# Mutating a nanobody against HypA, step by step

The starting design is a nanobody (VHH) with no reliably predicted position on its target, the hydrogenase maturation factor HypA from Desulfovibrionaceae. Every structure and every effect on binding described here comes from computation, not from an experiment.

Target sequence: MHEMSIVESILGILREEMVKYDGQKLKKVTLKNGRLAGVVTESLQFAWEALIPGGEFDGAELEIIEVPVKVACGECGEVFSPEHTRCMPCPKCEALLGHKVLEGKELLIDSIEVDDQQ

Starting nanobody: EVQLVESGGGLVQAGGSLRLSCAASGFRFSAYQMGWYRQAPGKQRVVVASINFIGITDYPDSVKGRFTISRDNAKNTVYLQMNSLKPEDTAVYYCAKREGSDDDAAHWGQGTQVTVSS

Residues are numbered sequentially along each chain, not by an antibody scheme. Mutations are always in the binder, whose binding loops are CDR1, CDR2 and CDR3. Each step is built on and compared with the baseline, meaning the best design so far.

## Step 1: Q33Y+I54L

Q33 in CDR1 becomes an aromatic tyrosine, and I54 in CDR2 becomes its isomer, leucine. Neither old residue has contacts that can be trusted. Predicted binding is reduced, and the starting design remains the baseline. The variant also lacks a settled position, so no structural reason can be given.

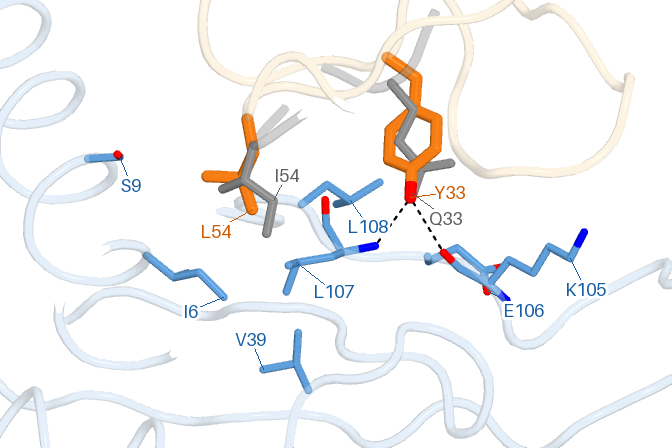
Q33Y+I54L with target I6, S9, V39 and K105 to L108; in the close-ups, old side chains are gray, new ones orange and target residues blue. Here and below, any dashes link polar atoms that lie close in one sampled model; the text counts only contacts that most of the models share.

## Step 2: Q33R+D102Y

This pair adds a positive charge to CDR1 and trades a negative one in CDR3 for a ring, again at positions without known partners. The result is reduced predicted binding, and the pair is dropped. The nanobody's placement is still uncertain.

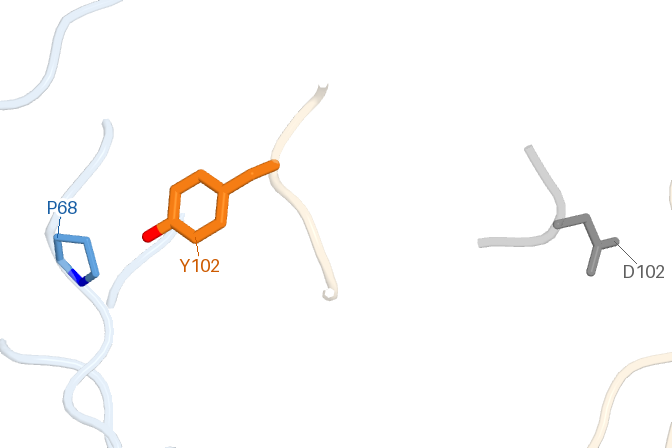
D102Y with target P68, the old binder laid onto the new pose.

## Step 3: D102Y

D102, with no assignable contacts, now changes alone. Predicted binding is again reduced, so the baseline stands. Tyrosine here is unfavorable even without Q33R, though there is no dependable structure to show why.

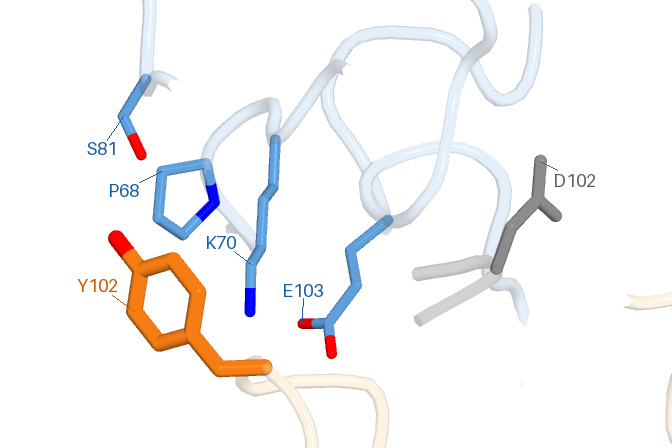
D102Y with target P68, K70, S81 and E103, the old binder laid onto the new pose.

## Step 4: R28T+I54H

The long, charged R28 in CDR1 becomes a small threonine, and the hydrophobic I54 becomes a polar histidine. Neither has defined partners beforehand. Predicted binding is improved, and both mutations enter the baseline.

The nanobody now has a definite site. H54 hydrogen-bonds to S5 and S9 on a target helix and rests against S5 and I6. T28 lies against target E16 and hydrogen-bonds to E17 and K20. These directional bonds may help fix the orientation, but this step cannot divide the credit.

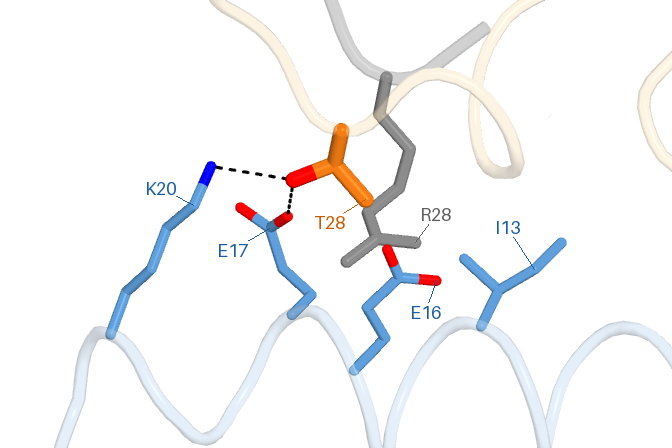
R28T with target I13, E16, E17 and K20.

## Step 5: F53I+S101Q

F53 in CDR2 sits between the target's helix (I6, S9, I10, I13) and strand (L107, L108, I109), while S101 in CDR3 has no consistent partner. Changing them to isoleucine and glutamine greatly reduces predicted binding, and neither change is kept. The defined placement disappears, plausibly because isoleucine cannot fill this largely hydrophobic groove as the ring does, although S101Q may contribute.

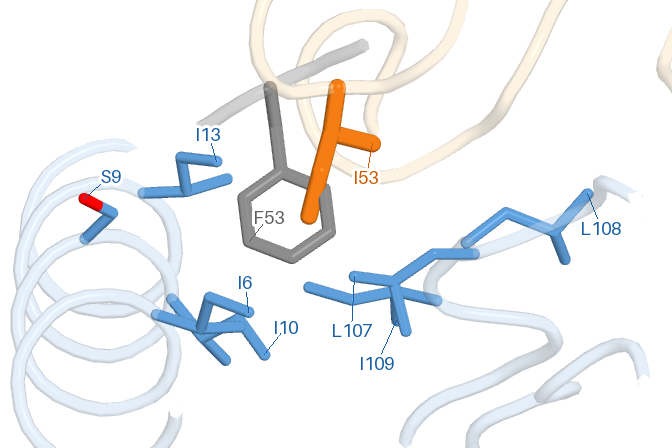
F53I with target I6, S9, I10, I13 and L107 to I109.

## Step 6: S30H+A31I

Two CDR1 neighbors grow: S30, which hydrogen-bonds to target E16, and A31, which grazes target I13. Predicted binding is sharply reduced, and the baseline holds. The variant has no trustworthy placement. Losing the serine's bond or crowding the helix could be responsible, but the mutations cannot be judged separately.

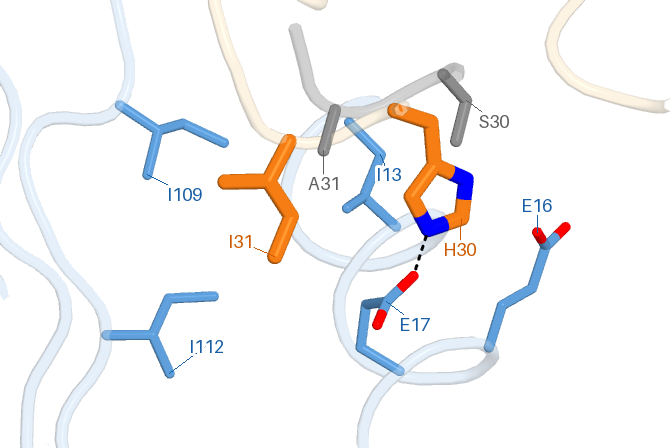
S30H+A31I with target I13, E16, E17, I109 and I112.

## Step 7: Q33L+F53L

Leucine replaces both Q33, which lightly contacts target L107 and L108, and F53 in the groove. The pair is rejected, with predicted binding strongly reduced. Once more the binder has no clear position. Together with step 5, this suggests that hydrophobicity alone is insufficient at position 53, though Q33L clouds the comparison.

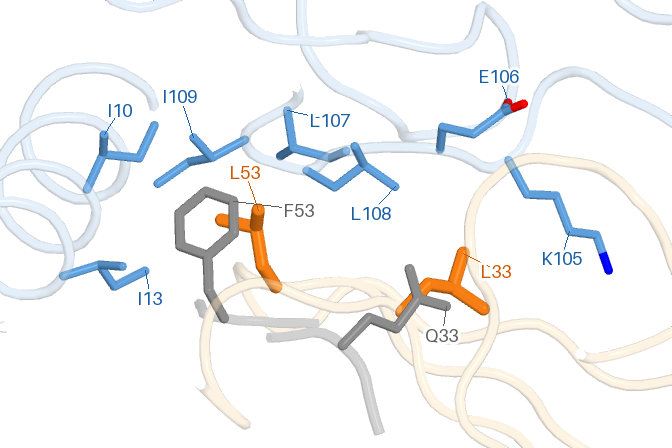
Q33L+F53L with target I10, I13 and K105 to I109.

## Step 8: N52G+F53I

N52 in CDR2, which brushes target L107, loses its side chain, while the groove-filling F53 becomes isoleucine. Predicted binding is reduced by a wide margin, and the variant is discarded. No reliable complex emerges. A more flexible loop and a poorly filled groove are both possible causes.

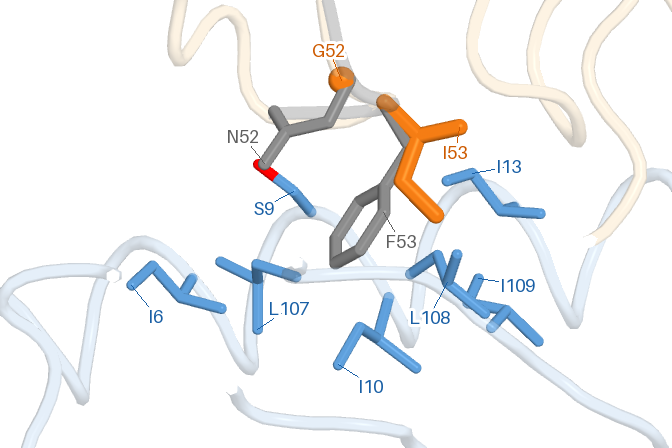
N52G+F53I with target I6, S9, I10, I13 and L107 to I109, the variant laid onto the earlier design's pose.

## Step 9: N52S

Only N52 changes, from an amide in marginal contact with target L107 to a shorter serine. Predicted binding is greatly reduced, so asparagine stays. The placement becomes uncertain, which so slight a contact does not explain. Asparagine often stabilizes turns, and it may shape the loop carrying F53 and H54.

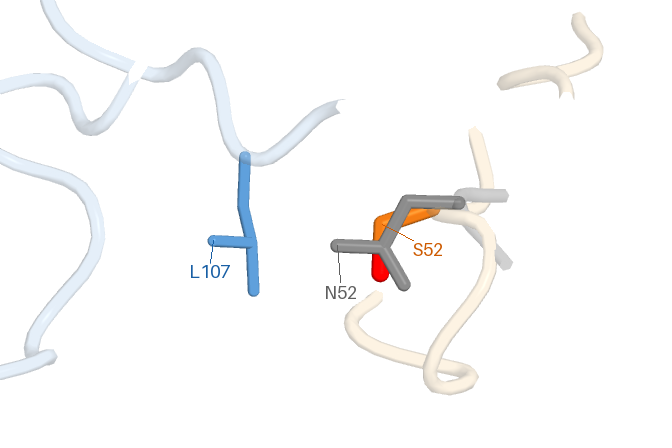
N52S with target L107.

## Step 10: A31F

A31, whose methyl group only just reaches target I13, becomes phenylalanine. Predicted binding is greatly improved, and A31F joins the baseline.

The ring nestles against target I13, E17, I109 and I112, and the backbone of F31 hydrogen-bonds to that of target I109. Binder Q33 gains a hydrogen bond to the target L107 backbone, while binder S30 and N52 settle against target I13 and L107, respectively. In exchange, T28 loses its contacts with target E16 and K20, and S30 its bond to E16. Burying more hydrophobic surface and engaging the strand probably outweigh those exposed polar interactions.

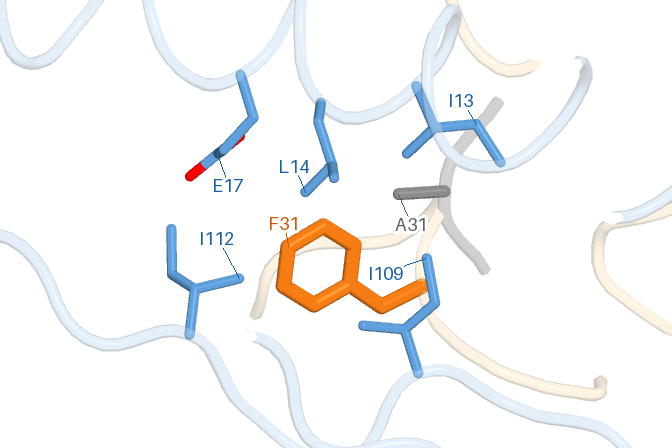
A31F with target I13, L14, E17, I109 and I112.

## Step 11: F31P

Proline replaces F31, which bridges the target's helix and strand. This reduces predicted binding severely, and phenylalanine is retained.

P31 touches only target I13. The backbone bond to target I109 is gone, as is the bond from Q33 to target L107. Binder N52 now bonds to that L107 backbone, and S30 trades target I13 for a bond to E16, apparently without compensating. Proline lacks both the aromatic ring's reach and a backbone NH, and it restricts loop shape, any of which could matter.

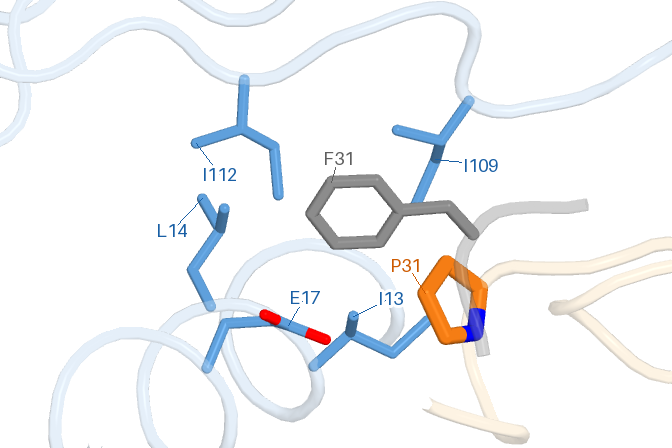
F31P with target I13, L14, E17, I109 and I112.

## Step 12: H54I+G100Y

H54, hydrogen-bonded to target S5 and S9, reverts to isoleucine. G100 in CDR3, which skims target E106 and L108, becomes tyrosine. Predicted binding is much reduced, leaving the baseline in place.

Y100 hydrogen-bonds to target K32 and contacts V67 and E106. I54 touches target I6 and S9 but cannot bond to the serines, and F53 loses target I6. The losses in CDR2 may outweigh whatever the tyrosine adds.

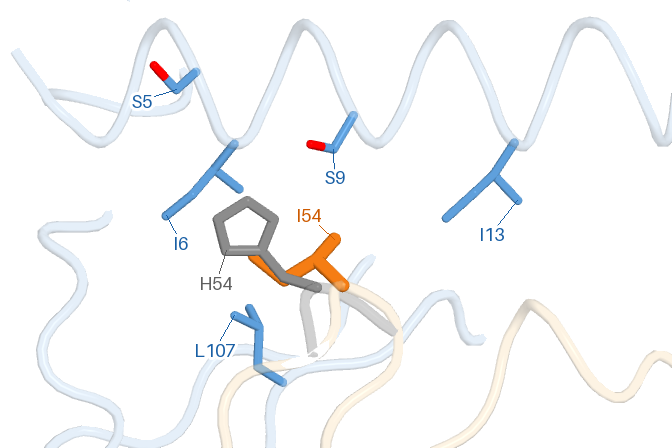
H54I with target S5, I6, S9, I13 and L107.

## Step 13: H54N+S101I

Asparagine takes the place of H54 beside the target serines, and isoleucine replaces S101, now in faint contact with target E103 and E106. A large reduction in predicted binding follows, and neither mutation is carried forward.

N54 only grazes target I6 and S9, I101 finds no lasting partner, and S30 loses target I13. Asparagine can form hydrogen bonds, but it seems to lack the reach or geometry needed here.

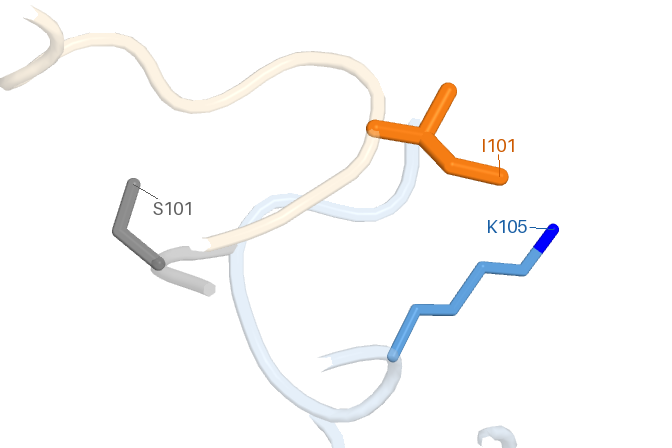
S101I with target K105, the old binder laid onto the new pose.

## Step 14: S101R+D103S

S101, at the fringe of target E103 and E106, becomes arginine, and binder D103, which has no regular contact, becomes serine. Predicted binding is improved, and the pair is adopted into the baseline.

R101 lies against target P68 and E103, while S103 stays unengaged. Binder R98 gains a salt bridge with target E106. Both mutations make CDR3 more positive, which probably suits this acidic patch, so either or both may be responsible.

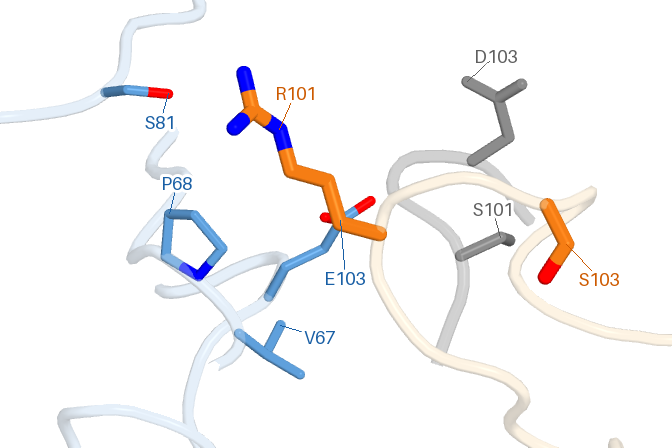
S101R+D103S with target V67, P68, S81 and E103.

## Step 15: N52R

The compact N52, resting on target L107, becomes a long, charged arginine. Predicted binding is strongly reduced, and the mutation is set aside.

R52 hydrogen-bonds to the backbones of target A37 and K105 and contacts A37 and L107. However, F53 loses target S9 and I109, and S30 loses target I13. The arginine appears to make its new bonds at the cost of a snug fit in the groove.

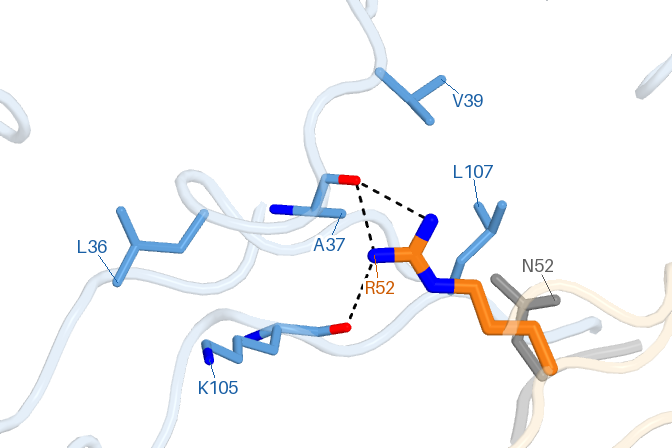
N52R with target L36, A37, V39, K105 and L107.

## Step 16: T28Q+F31M

T28, now scarcely touching target E17, becomes glutamine. Methionine replaces F31, which contacts target I13, L14, E17, I109 and I112. With predicted binding greatly reduced, the baseline is kept.

Q28 only brushes target E16, E17 and K20. M31 retains target I13 and I109 but not the backbone bond. Also lost are the S30 contact with target I13 and hydrogen bonds from Q33 to target L107 and from the E99 backbone to target K32. A flexible methionine probably anchors the loop less well than a broad ring, though T28Q may share the blame.

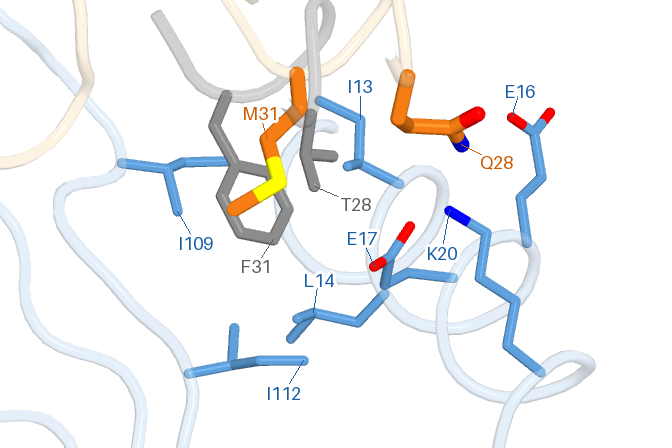
T28Q+F31M with target I13, L14, E16, E17, K20, I109 and I112.

## Step 17: F31P+R101Y

Proline replaces F31 between helix and strand, and tyrosine replaces R101 beside target P68 and E103. Predicted binding is sharply reduced, and both are dropped.

The binder shifts. P31 reaches only target I13 and E17, Y101 has no stable partner, and R98 loses its salt bridge to target E106. Binder S30, Q33 and N52 rearrange their contacts as in step 11. Proline could account for much of the loss, perhaps compounded by removing the positive charge.

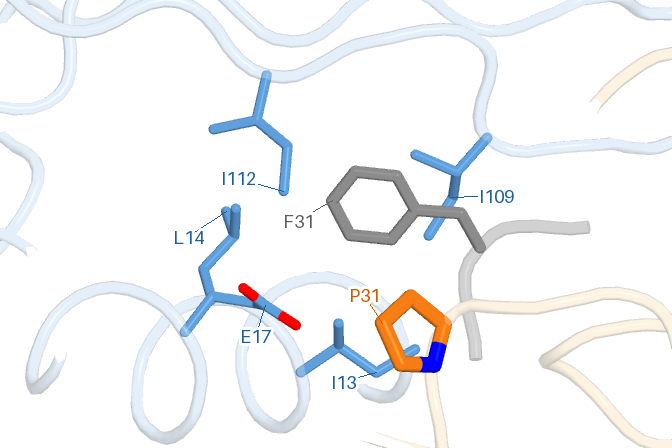
F31P with target I13, L14, E17, I109 and I112.

## Step 18: H54I

H54, which bonds to target S5 and S9 and also lies against I6, reverts on its own. Predicted binding is greatly reduced, so histidine remains.

I54 contacts target I6, S9 and L107 without hydrogen bonds. F53 loses target I6 and S9, and S30 loses target I13. This isolates the value of histidine, probably because it satisfies serine hydroxyls that isoleucine can only cover.

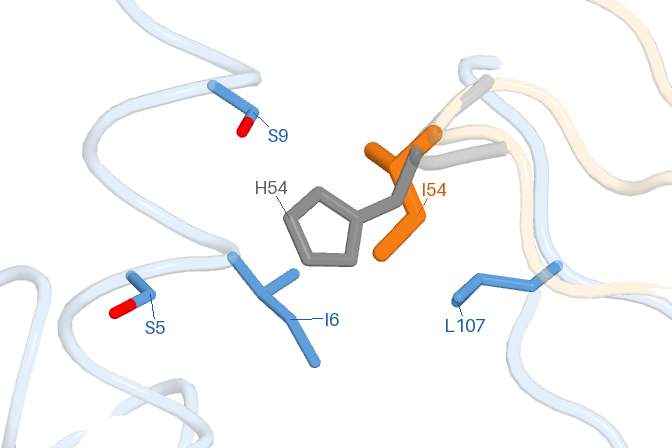
H54I with target S5, I6, S9 and L107.

## Step 19: N52L+G100L

Leucines replace N52, which sits against target L107, and G100, which lightly meets target K32, E106 and L108. Predicted binding is heavily reduced, and the baseline stands.

The nanobody docks differently. L52 touches target L108, while L100 contacts target E17, I109 and I112 and pairs its backbone with I112. That surface previously held F31, suggesting that the added hydrophobic residues encourage a competing, poorer arrangement.

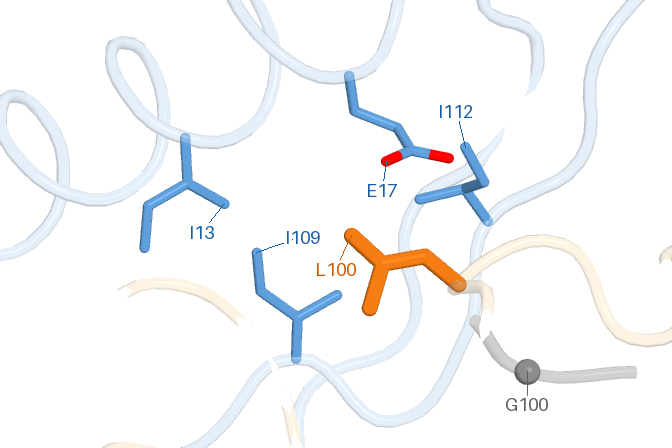
G100L with target I13, E17, I109 and I112, the old binder laid onto the new pose.

## The resulting design

The best design is the baseline from step 14, carrying R28T+A31F+I54H+S101R+D103S. Its predicted binding is greatly improved over the start, and its interface is modelled with confidence.

Final nanobody: EVQLVESGGGLVQAGGSLRLSCAASGFTFSFYQMGWYRQAPGKQRVVVASINFHGITDYPDSVKGRFTISRDNAKNTVYLQMNSLKPEDTAVYYCAKREGRDSDAAHWGQGTQVTVSS

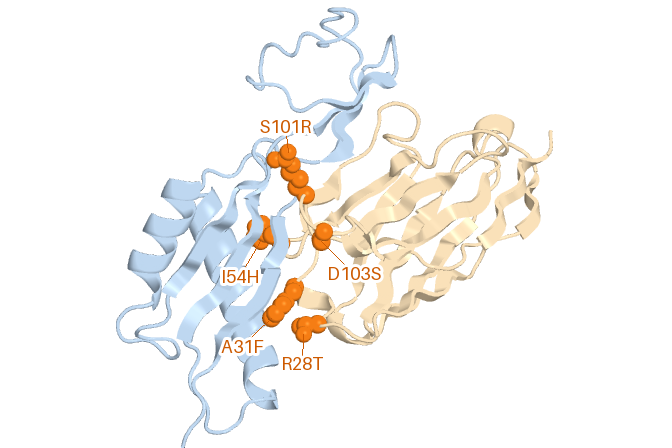
The whole final complex, with the target pale blue, the binder pale orange and side chains that differ from the start as orange spheres.

## What HypA wants from a binder

The predictions favor aromatic rings at binder positions 31 and 53, filling the hydrophobic groove between the target's helix and strand. A single mutation establishes the benefit of F31. The case for F53 rests on its broad contacts and on paired mutations. Hydrogen bonds line the groove's edge, linking the F31 backbone, Y32 and Q33 to the backbones of target I109, D110 and L107, respectively.

Beside F53, the predictions favor particular polar residues: histidine at 54, facing target S5 and S9, and asparagine at 52, where both a smaller and a larger replacement reduce predicted binding.

At the rim, complementary charge appears helpful. Binder R98 and R101 meet target E106 and E103, and binder D58 forms a salt bridge with target K105. T28 and S103 arrive with other mutations and have no demonstrated benefit of their own.

The changes to avoid, on these predictions, are proline at 31, aliphatic substitutes for either ring or for H54, and replacement of N52. Bulky residues at 100 also fare poorly, though they are tried only in pairs. New contacts alone are a poor guide: R52 and Y100 both make them, yet in each variant the groove contacts loosen and predicted binding is reduced.